# Minibinder mutations against a Verticiella FadR family regulator

The binder covers a largely helical surface of a FadR family transcriptional regulator from Verticiella, where exposed hydrophobic side chains lie among polar and charged ones. It is a 72-residue minibinder with four helices.

Target sequence: MQDKSDRLKRASLADELASELRGRLLAGTYAPGERLPTGSELSASFGVSMSVVREALSRLKHEGLVRIVQGAGAFATDTFLSPAFRLDDDDDHLHRLIRVFELRQAVESEAARLAAIRRTDLQLESLRSALHVMARAVASEKDGTFADAHFHQLLAQATGNPLFIELYTFLAQHIDAAIETARMHSMLRGTWRDAHDEHVRIFEAIEAREPEAARKAIQAHIRNAAKRLGLPLLEATSEAS

Starting binder: DDDDDDDDDREERKKEIKEKMREQFEEMYNGLGGYSGFNLSREEADEYFEASLALLLKRIDADDDLIDAFLQ

Modelled complex:
Amino acid sequence: MQDKSDRLKRASLADELASELRGRLLAGTYAPGERLPTGSELSASFGVSMSVVREALSRLKHEGLVRIVQGAGAFATDTFLSPAFRLDDDDDHLHRLIRVFELRQAVESEAARLAAIRRTDLQLESLRSALHVMARAVASEKDGTFADAHFHQLLAQATGNPLFIELYTFLAQHIDAAIETARMHSMLRGTWRDAHDEHVRIFEAIEAREPEAARKAIQAHIRNAAKRLGLPLLEATSEAS
Amino acid sequence: DDDDDDDDDREERKKEIKEKMREQFEEMYNGLGGYSGFNLSREEADEYFEASLALLLKRIDADDDLIDAFLQ
Repeated sequence: MQDKSDRLKRASLADELASELRGRLLAGTYAPGERLPTGSELSASFGVSMSVVREALSRLKHEGLVRIVQGAGAFATDTFLSPAFRLDDDDDHLHRLIRVFELRQAVESEAARLAAIRRTDLQLESLRSALHVMARAVASEKDGTFADAHFHQLLAQATGNPLFIELYTFLAQHIDAAIETARMHSMLRGTWRDAHDEHVRIFEAIEAREPEAARKAIQAHIRNAAKRLGLPLLEATSEAS
Repeated sequence: DDDDDDDDDREERKKEIKEKMREQFEEMYNGLGGYSGFNLSREEADEYFEASLALLLKRIDADDDLIDAFLQ
């Protein structure tokens, strides 16, 4: 008789605790890497059950505000995407990945367009250096995951808008987590030469300061990346010329 | 002497570029590389970064305007 009421009450308490801790984290009460109070201390301090504490910390972990290390506790992270941008779902990881790739198209295509306009000459040379290092890794048949992430981070920096860096990091973390959970890493083997070739085309558009070419090159890259993972990605509706 | 001061200034500016690039690398590695999906060890990531930095610094040595643009 009270089961549903008790469940709703606990969810409300977890929301309240998460909100309070989120406020403290965003205000800088804990330095990055600093350990939060233990679950027992939080339970005692806020007068809530350990199940409420675990739920609140789980929400903060999902938001990227804490990192939980089993046996060692919860630790403050850098705050990149705060509470206004959360993926609240029970979707399986494949559906989450499809949605993330759709968002990638919007965010990263505009990032490439802005980078072509705004990049400095030093930022261009940073991108060139990253490509040369990736080419060496490809020639040696090494895993290109970090080189790929590095190129995209440099691209986001070249927009001149640090929010693109935060958005890219959020998307990359969700992609990585979903690929790991779905055990899709093997689908990326042997694909890093194609990815590198795609990065070269993006770079050339940015070097030439051609914003629409850069946008189209990143869109093609993201479509190809989705295809390599077997994802159905909706075409843009644009038959507009 | 004046040559010594100019060399110190240039080396200090290059040091600032290295530190900013290292900071950006650490931020990315810690933000992304903490997930198990990145199969690159810290040692391999450092090798990647040092190679990229070395190529960048070589270009900066060839073009003083790049230093000025970076440091404002």

The structures and binding outcomes described here are all computed, with no measurements behind them. Each mutant is made from the working design, meaning the best binder up to that point, and is compared with it.

## Helices 1 and 2 at the rim

The predicted annotation for Glu27Leu is affinity-neutral. Neither glutamate nor leucine holds a steady target contact from this helix 1 position, so the added hydrophobic surface probably has nothing to bury against in this pose. The working design keeps Glu27.

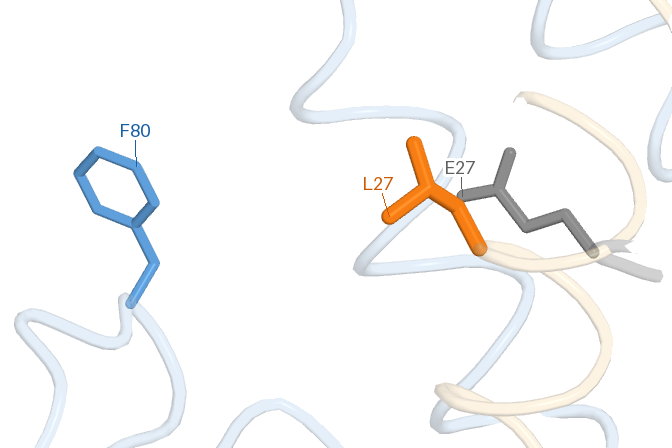
Glu27Leu is shown with target Phe80, with the old side chain in gray, the new one in orange and the target residue in blue. Here and below, any dashes link polar atoms that lie close in one sampled model; the discussion ignores those that don't recur across predictions.

After Ser36Gly + Asn39Val + Leu66Lys, predicted affinity is about the same. In the working design, binder Ser36 in helix 2 only grazes target Asp176 and Glu180, binder Asn39 in the next loop has no lasting contact, and binder Leu66 in helix 4 brushes target Asp121 and Glu125. A lysine might suit that last acidic pair, but the mutant cannot be placed reliably on the target, so there is no evidence of a salt bridge. The mutations are not kept.

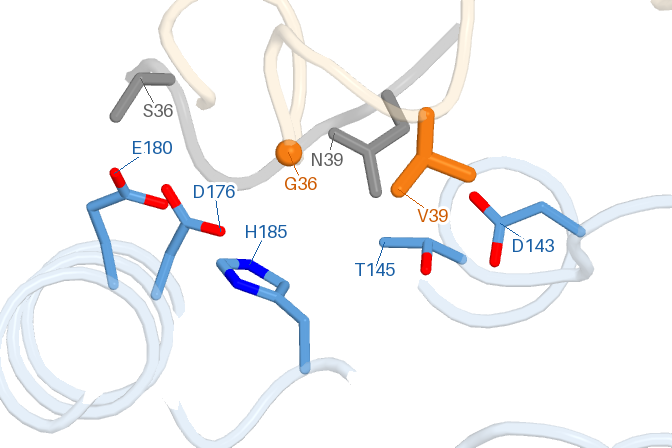
Ser36Gly + Asn39Val is overlaid on the earlier pose, with target Asp143, Thr145, Asp176, Glu180 and His185.

## Helix 3 and the surface around target Glu125

For Leu55Lys, the computed binding verdict is unfavorable. Binder Leu55 in helix 3 rests against target His132, whereas the mutant's pose is uncertain. Lysine plausibly gives up hydrophobic packing while bringing a positive charge close to target Arg136. Leucine stays.

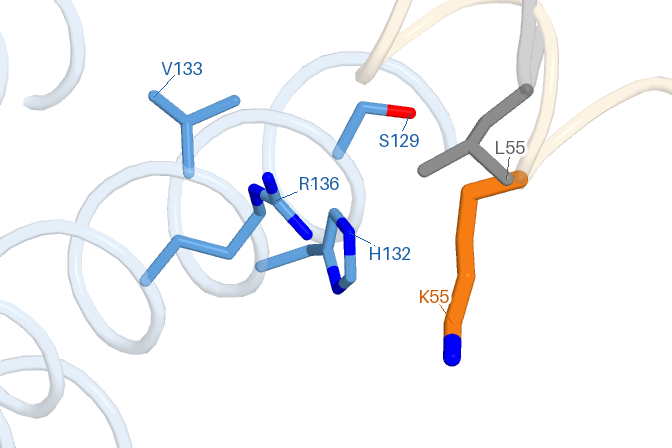
Leu55Lys is shown with target Ser129, His132, Val133 and Arg136.

Against the target, the Phe38Tyr + Leu56Met + Leu66His form is predicted to perform worse than the working design. Binder Phe38 in helix 2 lies against target Thr145, Ala149 and Asp176, binder Leu56 in helix 3 meets target Leu122 and Glu125, and binder Leu66 is marginal. The mutations add a hydroxyl, a more flexible chain and a polar ring, respectively. With no dependable pose, the loss cannot be traced to any one of them, and all are dropped.

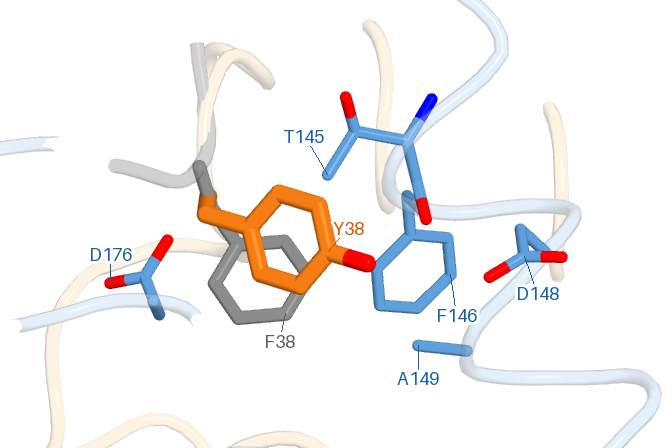
Phe38Tyr is overlaid on the earlier pose, with target Thr145, Phe146, Asp148, Ala149 and Asp176.

Consider Leu56Val: it is predicted to help binding. The shorter side chain keeps its contact with target Glu125 and lets go of target Leu122. The binder shifts, so that its Ser52 forms a backbone hydrogen bond with target Ser129, its Leu55 reaches the same serine, and its Ala69 meets target Asp121. Less bulk at position 56 may let helix 3 settle more closely along the target. This mutant becomes the working design.

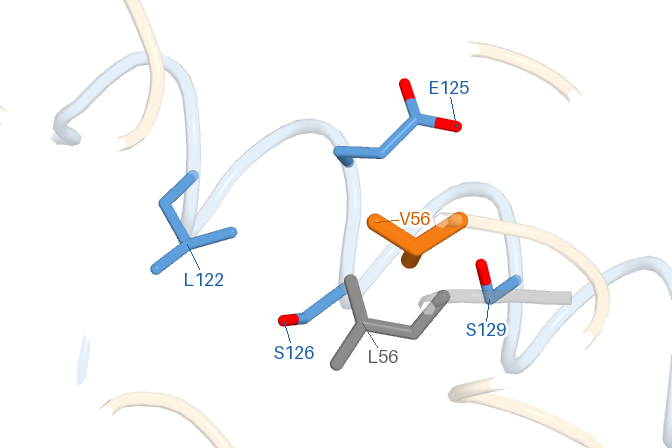
Leu56Val is shown with target Leu122, Glu125, Ser126 and Ser129.

## Contacts across the binder's helices and loops

Following Phe25Pro + Gly34Lys + Leu40Asn, the binder is expected to bind far less tightly. Beforehand, binder Phe25 in helix 1 lightly touches target His150, binder Gly34 in helix 2 has no steady partner, and the binder's loop residue Leu40 lies on target Phe146. No reliable pose emerges for the mutant. Proline may disrupt helix 1, and asparagine is a poor substitute for leucine against an aromatic ring, but the effects are not separated. The set is discarded.

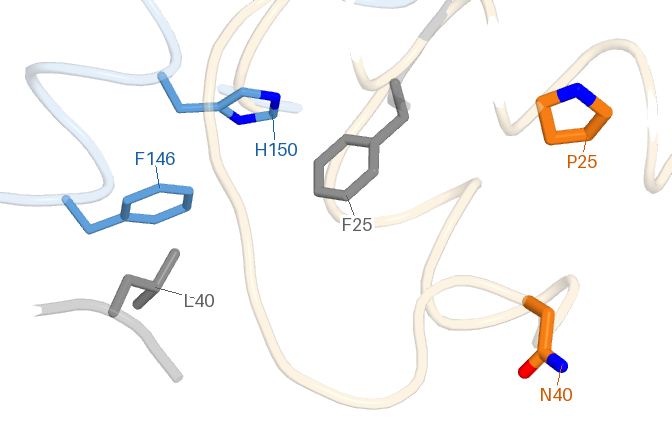
Phe25Pro + Leu40Asn is overlaid on the earlier pose, with target Phe146 and His150.

Leu32Tyr + Tyr35Trp + Ser52Pro is annotated as affinity-reducing in the prediction. In the working design, the binder's loop residue Leu32 contacts target Gln153, its helix 2 residue Tyr35 contacts target Gln173, and its Ser52 makes the backbone hydrogen bond with target Ser129. The larger rings may fit poorly, and proline may distort helix 3. The mutant's placement is too uncertain to distinguish these explanations, and it is not carried forward.

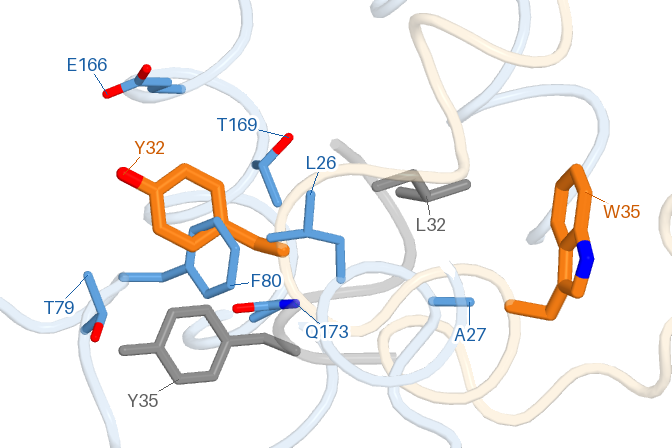
Leu32Tyr + Tyr35Trp is overlaid on the earlier pose, with target residues including Phe80, Glu166, Thr169 and Gln173.

Computed affinity after Met21Tyr + Arg59Met + Phe70Val is greatly reduced. The original residues converge on one patch: binder Met21 in helix 1 touches target Leu122, binder Arg59 in helix 3 forms a salt bridge with target Glu125, and binder Phe70 in helix 4 covers target Asp121, Leu122 and Glu125. Methionine at 59 would relieve the nearby like charge of target Arg128, but it cannot make the salt bridge. That loss and the altered packing could both contribute, although there is no trustworthy pose to check. None of the mutations is kept.

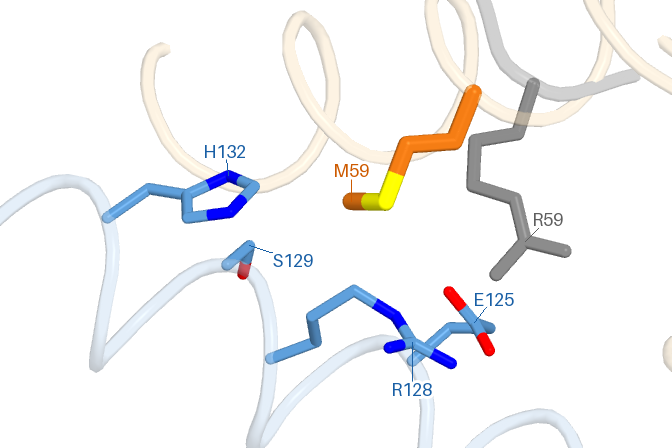
Arg59Met is shown with target Glu125, Arg128, Ser129 and His132.

## Helix 1 against target Leu154 and Gln157

Looking at Met28Ile, the predicted binding verdict is favorable. Methionine at this helix 1 position lies against target Gln153, Leu154 and Gln157, and isoleucine keeps these partners while adding target His150. As the pose adjusts, binder Gln24 gains a hydrogen bond to target Ser126 and packing against target Leu154, and binder Glu27 gains a hydrogen bond to target Gln157. The backbone bond between binder Ser52 and target Ser129 is lost. The stiffer, branched side chain appears to seat helix 1 better, and Met28Ile joins Leu56Val in the working design.

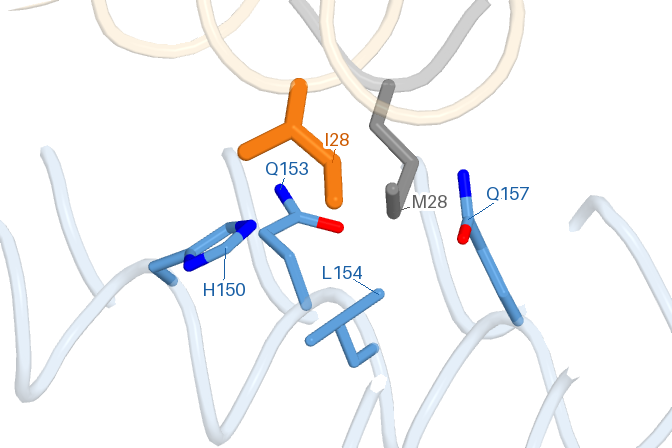
Met28Ile is shown with target His150, Gln153, Leu154 and Gln157.

The Ile17Ala + Gln24Leu + Leu40Asn form is modelled as performing far worse than the working design. Binder position 17 in helix 1 loses a faint contact with target Leu122, and binder position 40 comes away from target Phe146. Leucine at 24 still touches target Gln157 but cannot make glutamine's hydrogen bonds to target Ser126 and Gln157. In the shifted pose, binder Glu27 also loses its hydrogen bond, and binder Phe25 moves from target Phe146 to target Ser126 and Leu154. Both polar and hydrophobic losses probably matter. Leu40Asn again accompanies a large drop without being isolated, and the set is dropped.

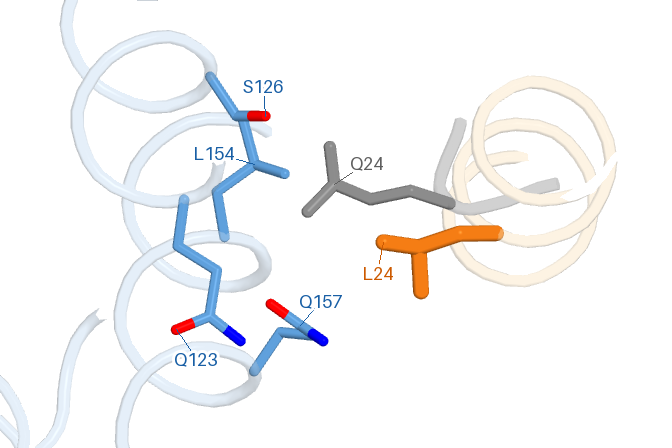
Gln24Leu is shown with target Gln123, Ser126, Leu154 and Gln157.

## Helix 3 against target Val133

Take Tyr48Phe + Ser52His + Ala69Lys: together they are predicted to help binding. In helix 3, binder Phe48 keeps the tyrosine's contacts with target Val133 and Phe146 and trades target Ala147 for His150. Where binder Ser52 only skims the surface, histidine lies against target Ser129, Ala130, Val133 and His150. In helix 4, binder Lys69 touches target Asp121 as alanine does, with no salt bridge seen. The pose shifts, bringing binder Glu27 onto target Ile165 and binder Arg59 onto target Arg128. Fuller packing around target Val133 is a plausible cause, though no single mutation can take the credit. All three enter the working design.

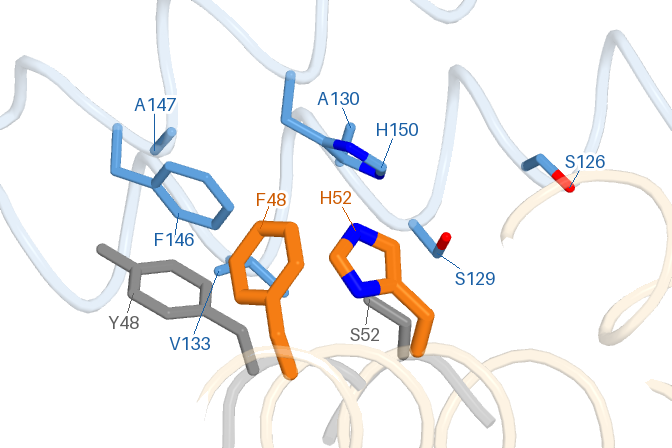
Tyr48Phe + Ser52His is shown with target residues including Ser129, Ala130, Val133, Phe146 and His150.

The computed annotation for Ala51Glu is affinity-reducing. Alanine at this helix 3 position has no steady target contact, while glutamate reaches target Val133 and forms a salt bridge with target Arg136. The binder moves, and its His52 loses target His150, though other contacts appear. The contacts do not readily explain the result. An exposed salt bridge may simply repay too little of the cost of removing water from its charges. Alanine stays.

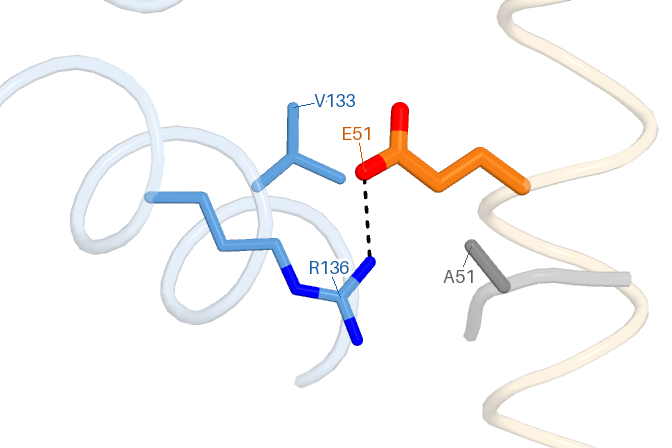
Ala51Glu is shown with target Val133 and Arg136.

## Binder positions 24 and 28

Predicted affinity after Gln24Arg is reduced. Binder Gln24 spans neighboring target helices, touching target Leu122 and Gln157, hydrogen bonding to target Ser126 and making a backbone hydrogen bond with target Gln157. Arginine retains only a glancing contact with that glutamine, and in the shifted pose binder Glu27 loses its hold on target Gln157 and Ile165. The longer, charged side chain seems unable to reproduce glutamine's geometry, so the working design keeps Gln24.

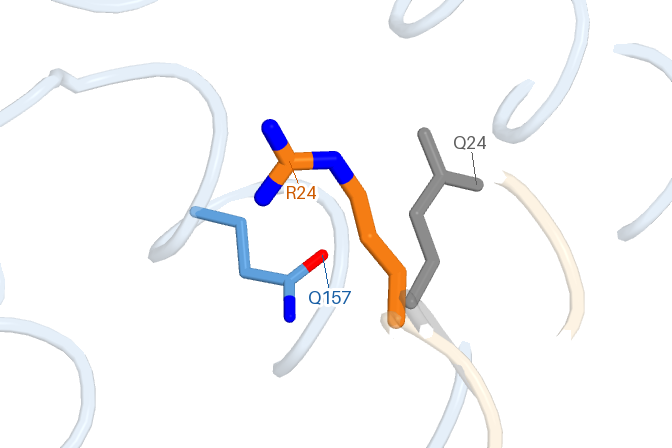
Gln24Arg is shown with target Gln157, with the old binder overlaid on the new pose.

For Ile28Thr, the modelled binding verdict is strongly unfavorable. Threonine stays against target Gln153 and adds a hydrogen bond to target Gln157, but it lacks isoleucine's contact with target Leu154. Binder Glu27 also loses target Ile165, and binder His52 loses target Val133 while gaining a hydrogen bond to target Ser129. Since threonine is also beta-branched, the result suggests that hydrophobic bulk matters here as well as shape. Isoleucine is retained.

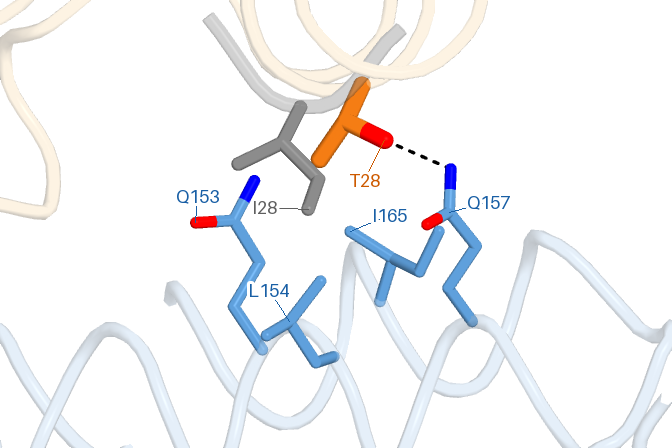
Ile28Thr is shown with target Gln153, Leu154, Gln157 and Ile165.

Against the target, the Ile28Glu form is expected to perform far worse than the working design. Of isoleucine's partners, glutamate keeps only target Gln157. The pose changes, and binder Gln24 loses its contacts with that residue, while new hydrogen bonds from binder His52 to target Ser126 and Ser129 do not make up the difference. A charge is probably costly where a nonpolar side chain otherwise covers target Leu154. The mutation is not kept.

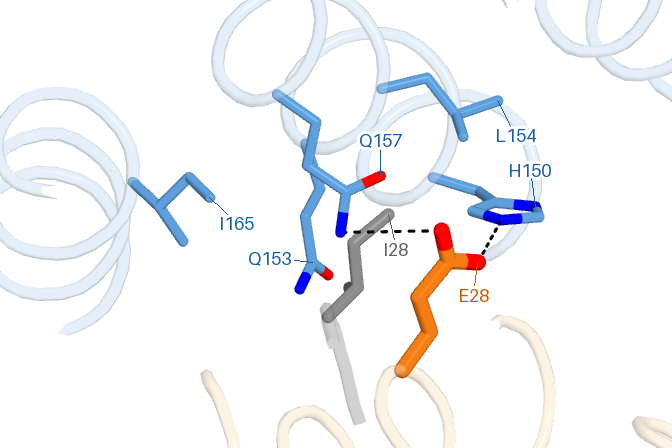
Ile28Glu is shown with target His150, Gln153, Leu154, Gln157 and Ile165.

## The patches at target Phe146 and Leu122

Consider Tyr35Arg + Phe48Leu + Phe70Gln: the combination is predicted to hurt binding severely. In the working design, binder Tyr35 and Phe48 both lie against target Phe146 and His150, with the tyrosine hydrogen bonding to the histidine and the phenylalanine also reaching target Val133. Binder Phe70 covers target Asp121, Leu122 and Glu125. Replacing these rings probably weakens packing on both patches, but the mutant has no reliable pose and the individual effects are unknown. The working design is unchanged.

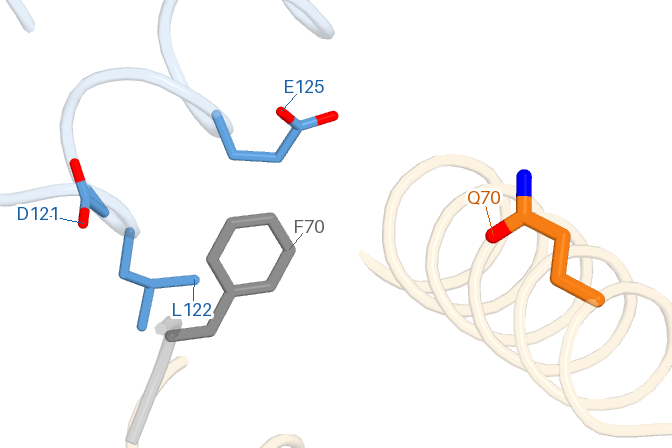
Phe70Gln is overlaid on the earlier pose, with target Asp121, Leu122 and Glu125.

Following Phe70Leu, the binder is expected to bind more tightly. Leucine in helix 4 meets the same target residues as phenylalanine: Asp121, Leu122 and Glu125. Elsewhere, binder Tyr29 gains contact with target Phe146, and binder Met21 leaves target Leu122. The unchanged partners at position 70 do not explain the gain, although a smaller hydrophobic side chain may fit this patch more easily. The mutation is kept.

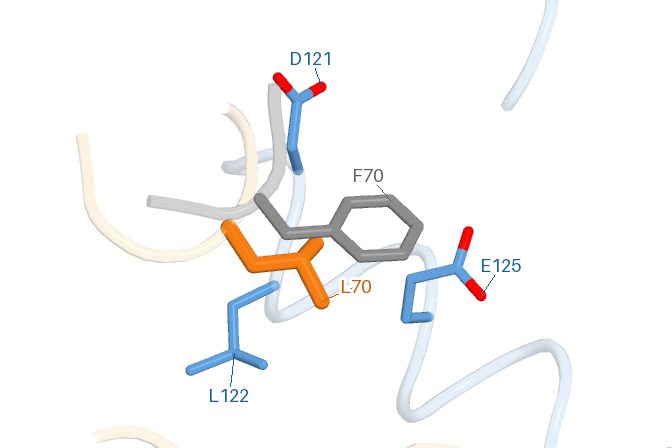
Phe70Leu is shown with target Asp121, Leu122 and Glu125.

## The interface as a whole

The best design overall carries Met28Ile + Tyr48Phe + Ser52His + Leu56Val + Ala69Lys + Phe70Leu. It is predicted to bind far better than the starting binder, and its interface is modelled with confidence.

Final binder: DDDDDDDDDREERKKEIKEKMREQFEEIYNGLGGYSGFNLSREEADEFFEAHLALVLKRIDADDDLIDKLLQ

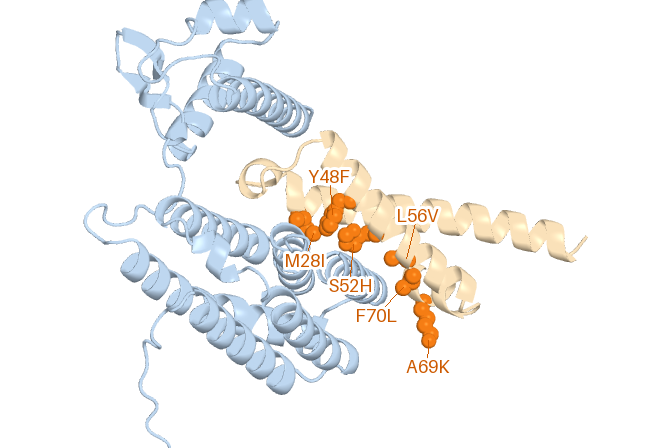
The whole final complex is shown with the target in pale blue, the binder in pale orange and the side chains that differ from the start as orange spheres.

The predictions favor compact, branched hydrophobic side chains at three binder positions: Ile28 against target Gln153, Leu154 and Gln157, Val56 against target Glu125, and Leu70 over target Asp121, Leu122 and Glu125. Each is supported by a single mutation. At binder position 24 they favor glutamine, which hydrogen bonds with target Ser126 and Gln157, alongside the bond from binder Glu27 to target Gln157.

Around target Val133, Phe146 and His150, the favored design places rings and a leucine: binder Phe25, Tyr29, Phe38, Leu40, Phe48 and His52. Binder Arg59 supplies the salt bridge to target Glu125. Support for these choices comes from modelled contacts and combined mutations, so their individual weight is less certain. Binder Leu55, beside target His132 and Arg136, is favored over lysine in a direct comparison.

The predictions also argue against polar or charged residues at binder position 28, arginine at 24, glutamate at 51 and, more tentatively, asparagine at 40 or proline within the helices. An extra hydrogen bond or salt bridge is not enough on this surface, where predicted binding appears to depend more on close nonpolar packing that preserves the neighboring polar contacts.